User: The target is a phosphate ABC transporter substrate-binding protein from Verrucomicrobiota: MKKFFLHVALIALASGLCTSLHAEPVLAAHPGLKEKNLDADDMKAVLLGKRVTLGDTRVIIIIAKTGDAQEAFLKDHVGMTTSQFQTHWRRLFMTGGGSAPKVVETEADACKLAAETPGAITVADSAAVTNGLISLGK
The starting design is a 70-residue minibinder: MTKKEFIKILKKMLKKAGDQPFPKRFLKRMIKMLEDGDYDIEEAIDDLEWFKEKYPDAREFVKELLEEIQ

Modelled complex:
């Protein structure tokens, strides 16, 4: 009986440990945004520029040129690569929608710029979300 | 061709657009993105081709612009 409990505990710990070791992509925002915990439909609408404000604040999209968390999140939530997402926002801006997207090199740079930019939203690894950024959802 | 030379062509075409708001807005915003950073001529040409295809009323204007680039 003690051996069976130890095996079950080890499997549960390993499963939990694997989950804990996997950093998750999140939709991160400047801390001045008042709206929090967007559902999947709201996150998609914001990411696609169908919704250009959150509360009274105009959304500014920050895109990292590289980043596995961003790539995974965009594929999962909007079905786009990072390159397709950049093209989408660029064309949206040029035809009269949304604010001009901000493009930076890395997810860390995107988080740094987001912390300095009222209305900014970016996608980053949860481990990169520091210094007062808030999470809008995952 | 340099990005500065490309922007000069866009500004020339912007003047030719006159008071037509749709091609004018597109070009103004393209110029802004070229000036602001990580947007290159190859991407801009792709966006011009896309604009031409999506908006038939702008097709002849964009054709003339692309000819100026050659």
Where do they meet?

Reply: The site centers on a target helix bearing Arg90, Arg91, Phe93, Met94 and Thr95, followed by a glycine-rich loop, Pro101, and a strand with Lys102 and Val103. The binder faces it with its second and third helices and adjoining loops. All structures and binding effects here are computed, not measured.

User: What does glutamine in place of the binder's Asp47 do?

Reply: Predicted affinity falls sharply. In helix 3, Asp47 forms salt bridges with target Arg90 and Arg91 and touches Met94. The variant cannot be reliably placed on the target, plausibly because neutral glutamine loses that charge pairing. Asp47 stays.

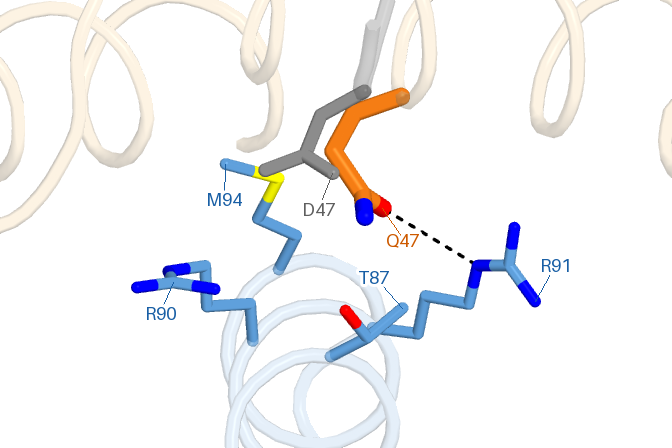
Glutamine (orange) in place of Asp47 (gray), with target Thr87, Arg90, Arg91 and Met94 (blue). The close-ups each come from a single predicted structure, whose polar contacts are dashed; the text counts only contacts that most of the models share.

User: And methionine in place of Arg25?

Reply: It is predicted to bind better and becomes the running best. In helix 2, arginine only grazes the target, whereas methionine rests against Thr95 and Gly96, and binder Phe26 also reaches Thr95. A flexible, nonpolar chain probably suits this uncharged patch.

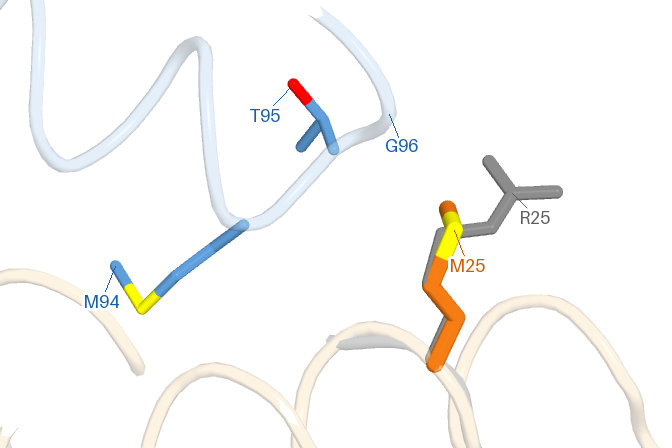
Methionine in place of Arg25, with target Met94, Thr95 and Gly96.

User: What about tryptophan in place of Met25, with serine in place of Phe51?

Reply: The pair is computed to be unfavorable and is dropped. Tryptophan gives up methionine's contacts and merely brushes target Met94. In helix 3, serine loses phenylalanine's contact with Thr95; binder Phe22 also leaves Thr95, while Lys54 gains it. Neither replacement can be blamed alone.

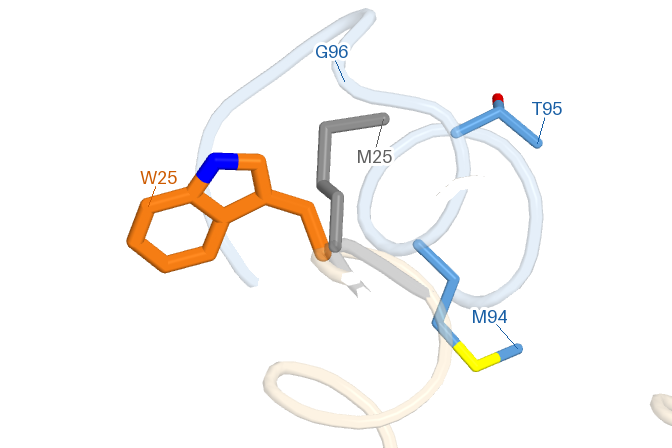
Tryptophan in place of Met25, with target Met94, Thr95 and Gly96.

User: Tryptophan in place of Met30?

Reply: This is a poorer predicted binder, so Met30 stays. Both side chains meet target Met94 from helix 2, but the bulky ring may shift its neighbors: despite new contacts elsewhere, binder Phe22 and Phe26 lose Thr95, and Met33 loses Pro101.

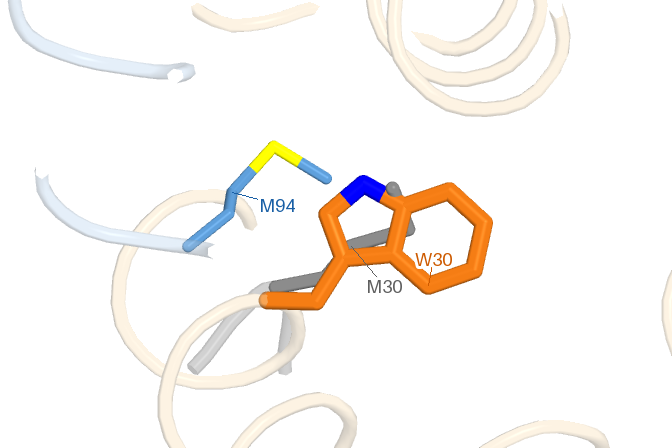
Tryptophan in place of Met30, with target Met94.

User: Leucine in place of Met33, plus asparagine in place of Asp38?

Reply: Predicted affinity rises, and both enter the running best. Leucine, in helix 2, keeps target Arg90, Phe93 and Pro101 and adds Met94. In the loop, asparagine gives up a salt bridge to target Lys65, but hydrogen-bonds to the Val103 backbone and removes a negative charge near Glu105. Either replacement, or both, could be responsible.

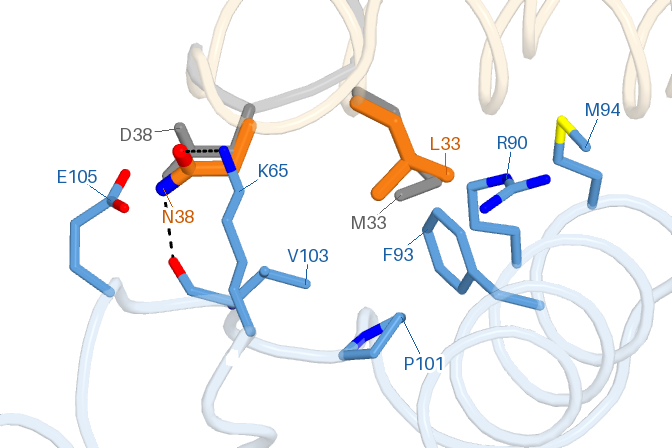
Leucine and asparagine in place of Met33 and Asp38, with target Lys65, Arg90, Phe93, Met94, Pro101, Val103 and Glu105.

User: How does glycine in place of Arg29 fare?

Reply: Predicted binding is about unchanged, and Arg29 stays. From helix 2, arginine lies against target Phe93 and Met94 and hydrogen-bonds to the Phe93 backbone. Glycine hardly reaches either, so the contacts don't explain this tolerance.

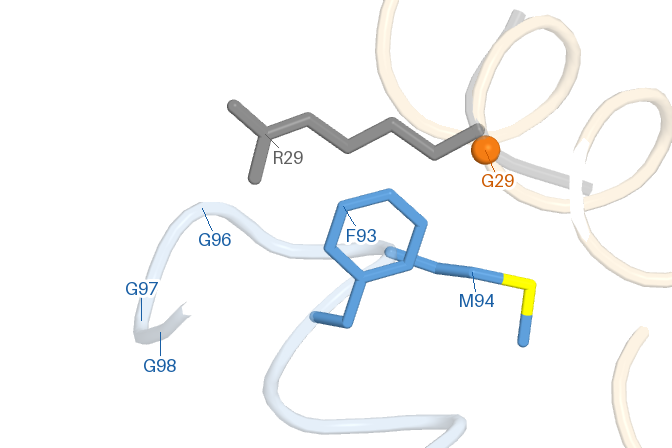
Glycine in place of Arg29, with target Phe93, Met94 and Gly96 to Gly98.

User: And phenylalanine in place of Arg29?

Reply: It is predicted to impair binding severely and is discarded. The ring touches target Phe93 and Met94 without the hydrogen bond, but glycine lacks that too. Disturbed neighbors may matter more: binder Phe26 leaves Thr95, and Glu43 no longer nestles against Arg90.

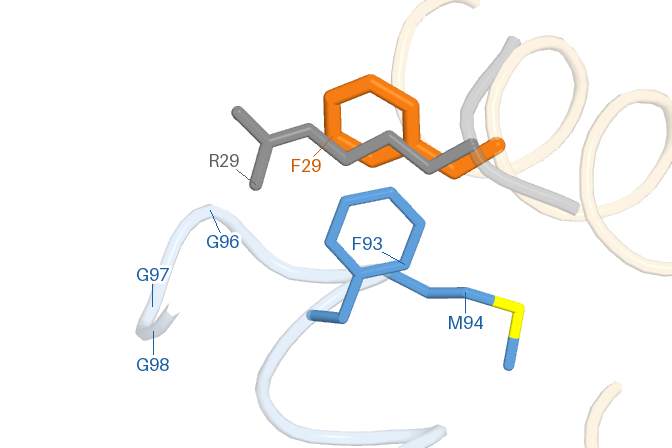
Phenylalanine in place of Arg29, with target Phe93, Met94 and Gly96 to Gly98.

User: What about arginine in place of Phe51?

Reply: It is predicted to bind worse, so Phe51 remains. In the running best, Phe51 has no lasting target contact, and arginine makes none, leaving the decline unexplained.

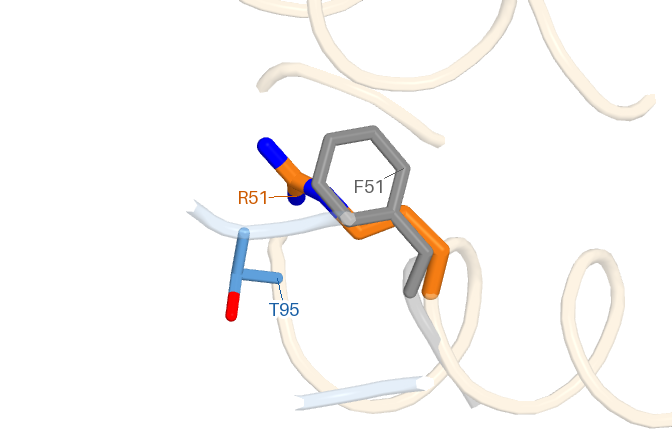
Arginine in place of Phe51, with target Thr95.

User: Tryptophan in place of Phe51?

Reply: The replacement is computed to be roughly neutral and isn't kept. Neither ring steadily engages the target, and binder Leu33 loses Met94 at no evident cost.

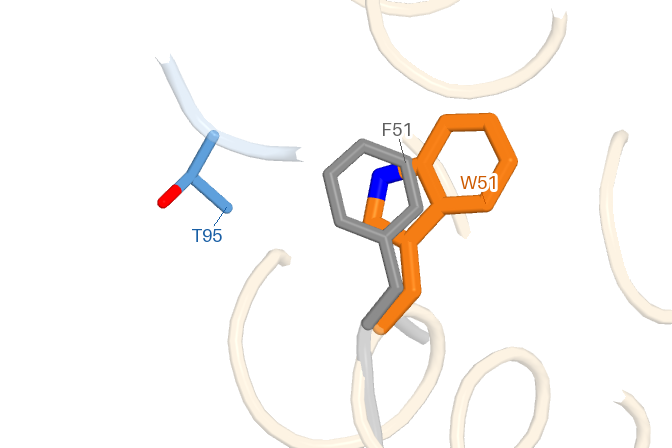
Tryptophan in place of Phe51, with target Thr95.

User: Serine in place of Arg29?

Reply: Predicted affinity falls, and arginine stays. Serine touches target Phe93 and Met94 but lacks the hydrogen bond. Binder Phe26 and Glu43 lose the same contacts as with phenylalanine, and Leu33 leaves Met94, again suggesting an indirect effect.

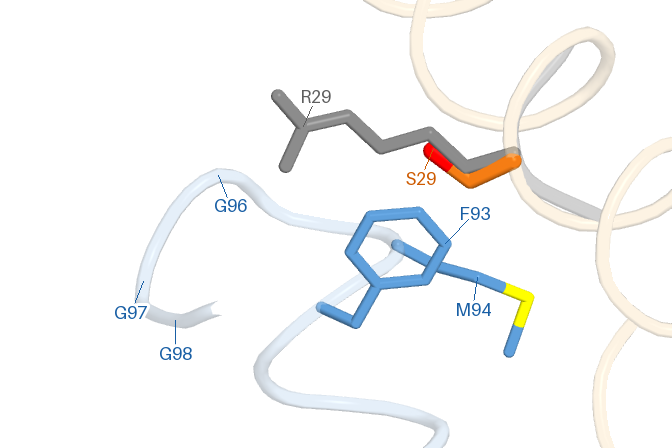
Serine in place of Arg29, with target Phe93, Met94 and Gly96 to Gly98.

User: What happens with histidine in place of Met30?

Reply: It is a much poorer predicted binder and is set aside. Histidine still meets target Met94, but binder Leu33 and Asp47 lose that residue and Phe26 loses Thr95, although other contacts form. As with tryptophan, a rigid ring seems to fit less well than pliable methionine.

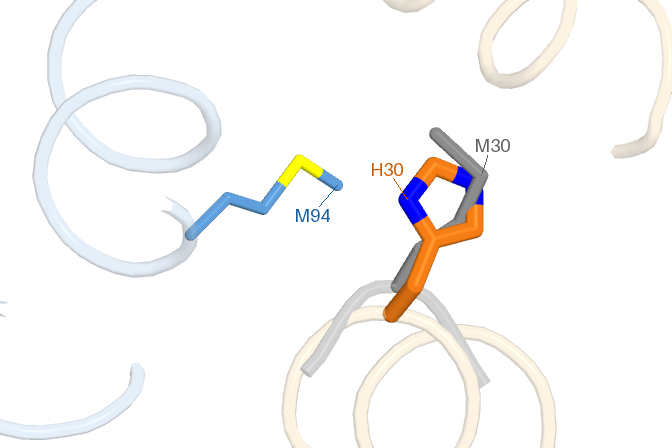
Histidine in place of Met30, with target Met94.

User: Glutamine in place of Phe51?

Reply: This is computed to be unfavorable, so Phe51 stays. Glutamine only skims target Thr95, and phenylalanine has no stable contact to lose. Since only tryptophan is tolerated among these replacements, an aromatic ring may support the binder's own fold.

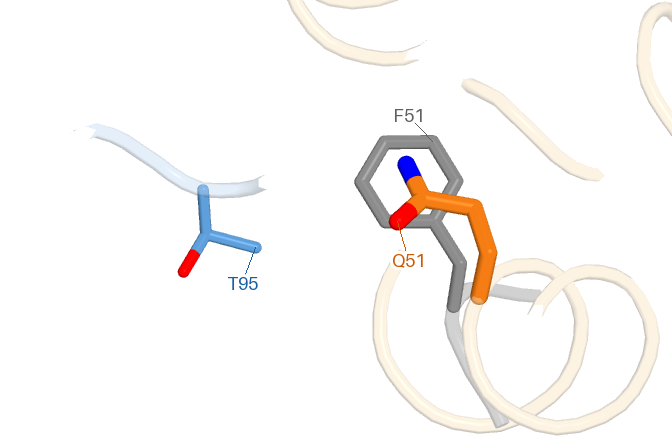
Glutamine in place of Phe51, with target Thr95.

User: And glutamine in place of Phe22?

Reply: Predicted affinity holds about level, and the running best stands. Glutamine loses the ring's contact with target Thr95, suggesting that this helix 2 contact is dispensable.

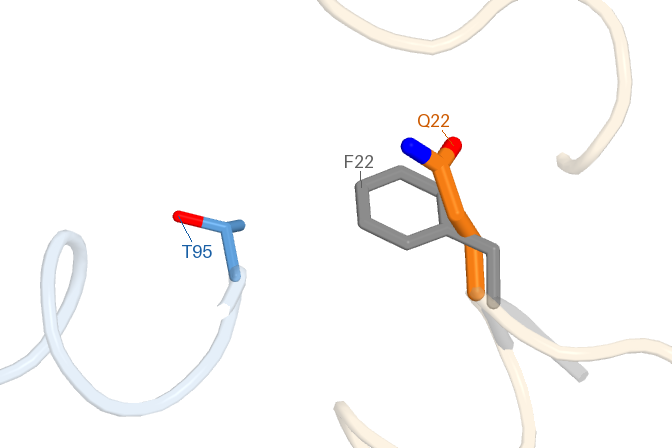
Glutamine in place of Phe22, with target Thr95.

User: Methionine in place of Tyr39?

Reply: It is predicted to improve binding and joins the running best. This loop position keeps target Arg90 and adds Met94, perhaps because a flexible chain fits closer than a ring. Binder Asn38 also trades its packing against Val103 for Lys102 and gains a hydrogen bond to the Pro101 backbone.

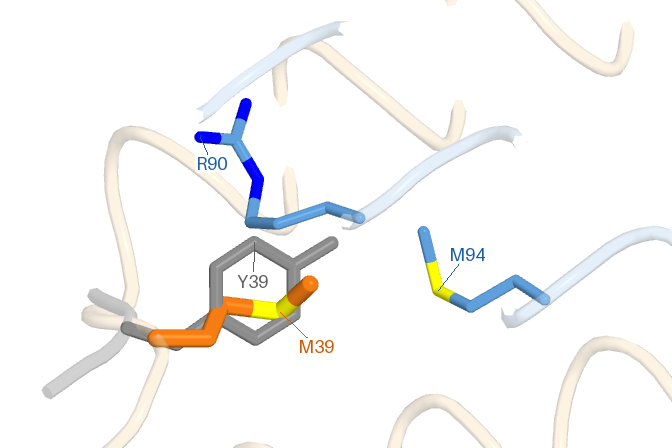
Methionine in place of Tyr39, with target Arg90 and Met94.

User: What does glycine in place of Arg29 do on this design?

Reply: Again, predicted binding is little changed, and Arg29 stays. Glycine loses the hydrogen bond and most contact with target Phe93 and Met94. Binder Phe26 also leaves Thr95, so that loss alone probably doesn't explain the declines in earlier rounds.

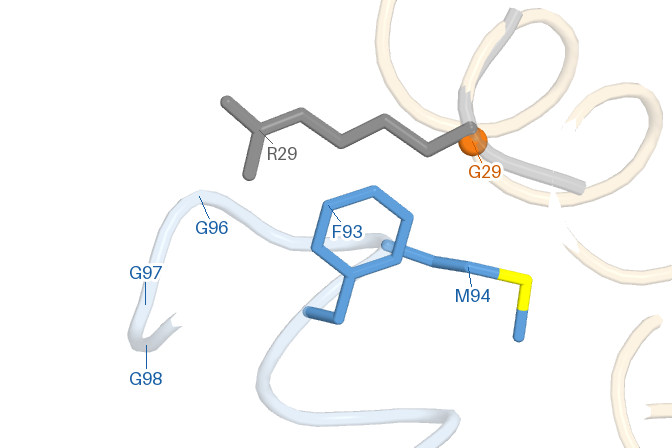
Glycine in place of Arg29, with target Phe93, Met94 and Gly96 to Gly98.

User: Tyrosine in place of Phe26?

Reply: It is predicted to bind about equally well and isn't adopted. Both rings cover target Met94 and Thr95 from helix 2, so the hydroxyl appears to add little.

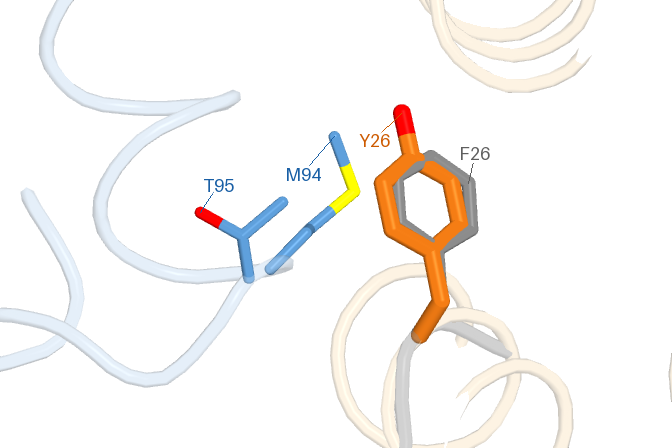
Tyrosine in place of Phe26, with target Met94 and Thr95.

User: Tryptophan in place of Arg29, together with threonine in place of Trp50?

Reply: The pair is computed to be strongly unfavorable and is dropped. It removes the arginine beside target Phe93 and Met94 and the helix 3 ring covering Arg91 and Thr95. No dependable arrangement emerges, so the new contacts are unknown, as is each replacement's share.

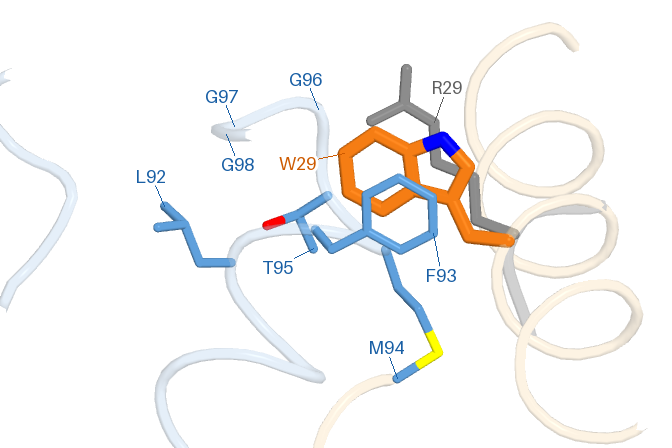
Tryptophan in place of Arg29, overlaid on the earlier design's pose, with target Leu92 to Gly98.

User: Aspartate in place of Asn38, with isoleucine in place of Glu43?

Reply: This design is predicted to bind worse, and neither is kept. Aspartate gains a salt bridge to target Lys102 and holds the Val103 hydrogen bond, but loses the one to Pro101. Isoleucine, in helix 3, touches Arg90 without glutamate's salt bridge. Either loss could outweigh the gain.

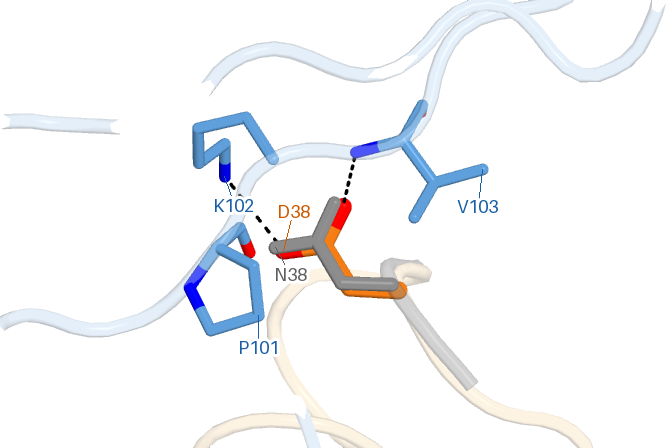
Aspartate in place of Asn38, with target Pro101, Lys102 and Val103.

User: And leucine in place of Asn38?

Reply: Predicted affinity falls steeply, so Asn38 stays. Leucine touches target Val103, but its side chain cannot make asparagine's hydrogen bonds to the Pro101 and Val103 backbone, the likely cause. Binder Leu33 also loses Pro101.

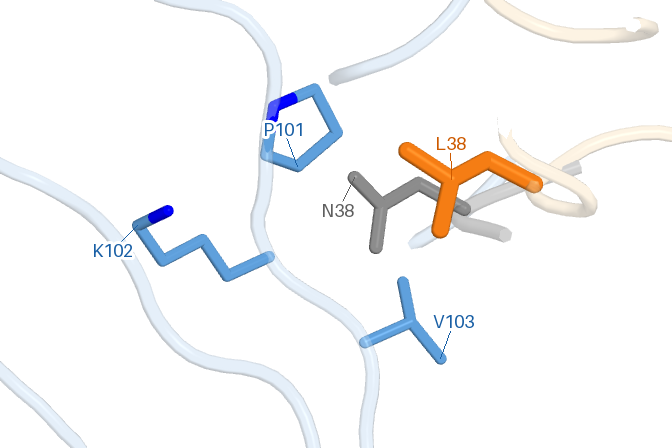
Leucine in place of Asn38, with target Pro101, Lys102 and Val103.

User: Which design is best overall, and what does this target want?

Reply: The design carrying Met25, Leu33, Asn38 and Met39 is predicted to bind far better than the start, with a confidently modelled interface: MTKKEFIKILKKMLKKAGDQPFPKMFLKRMIKLLEDGNMDIEEAIDDLEWFKEKYPDAREFVKELLEEIQ

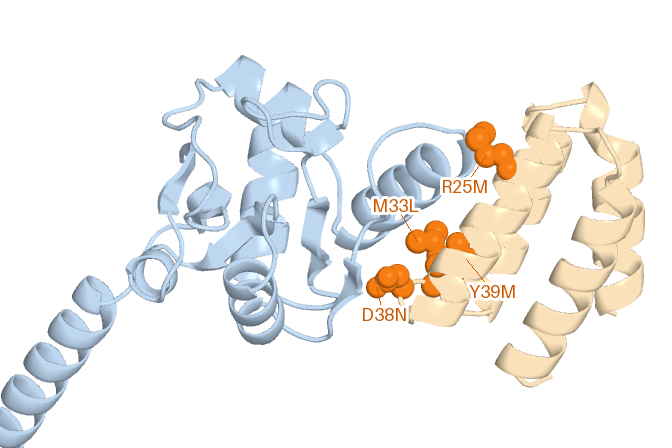
The final complex, with the target pale blue, the binder pale orange and the changed side chains as orange spheres.

The predictions favor nonpolar cover over target Phe93, Met94 and Thr95: methionine at binder positions 25, 30 and 39, an aromatic ring at 26, and leucine at 33, though leucine's benefit is never isolated. They favor acidic Asp47, and probably Glu43, facing the target's arginines, with Trp50 alongside, and asparagine at 38 to hydrogen-bond with the target backbone. Position 51 appears to need an aromatic side chain despite lacking steady contact.

They disfavor neutralizing Asp47, rings at 30, leucine at 38 and polar side chains at 51. Position 29 accepts arginine or glycine, but serine and especially phenylalanine are predicted to impair binding.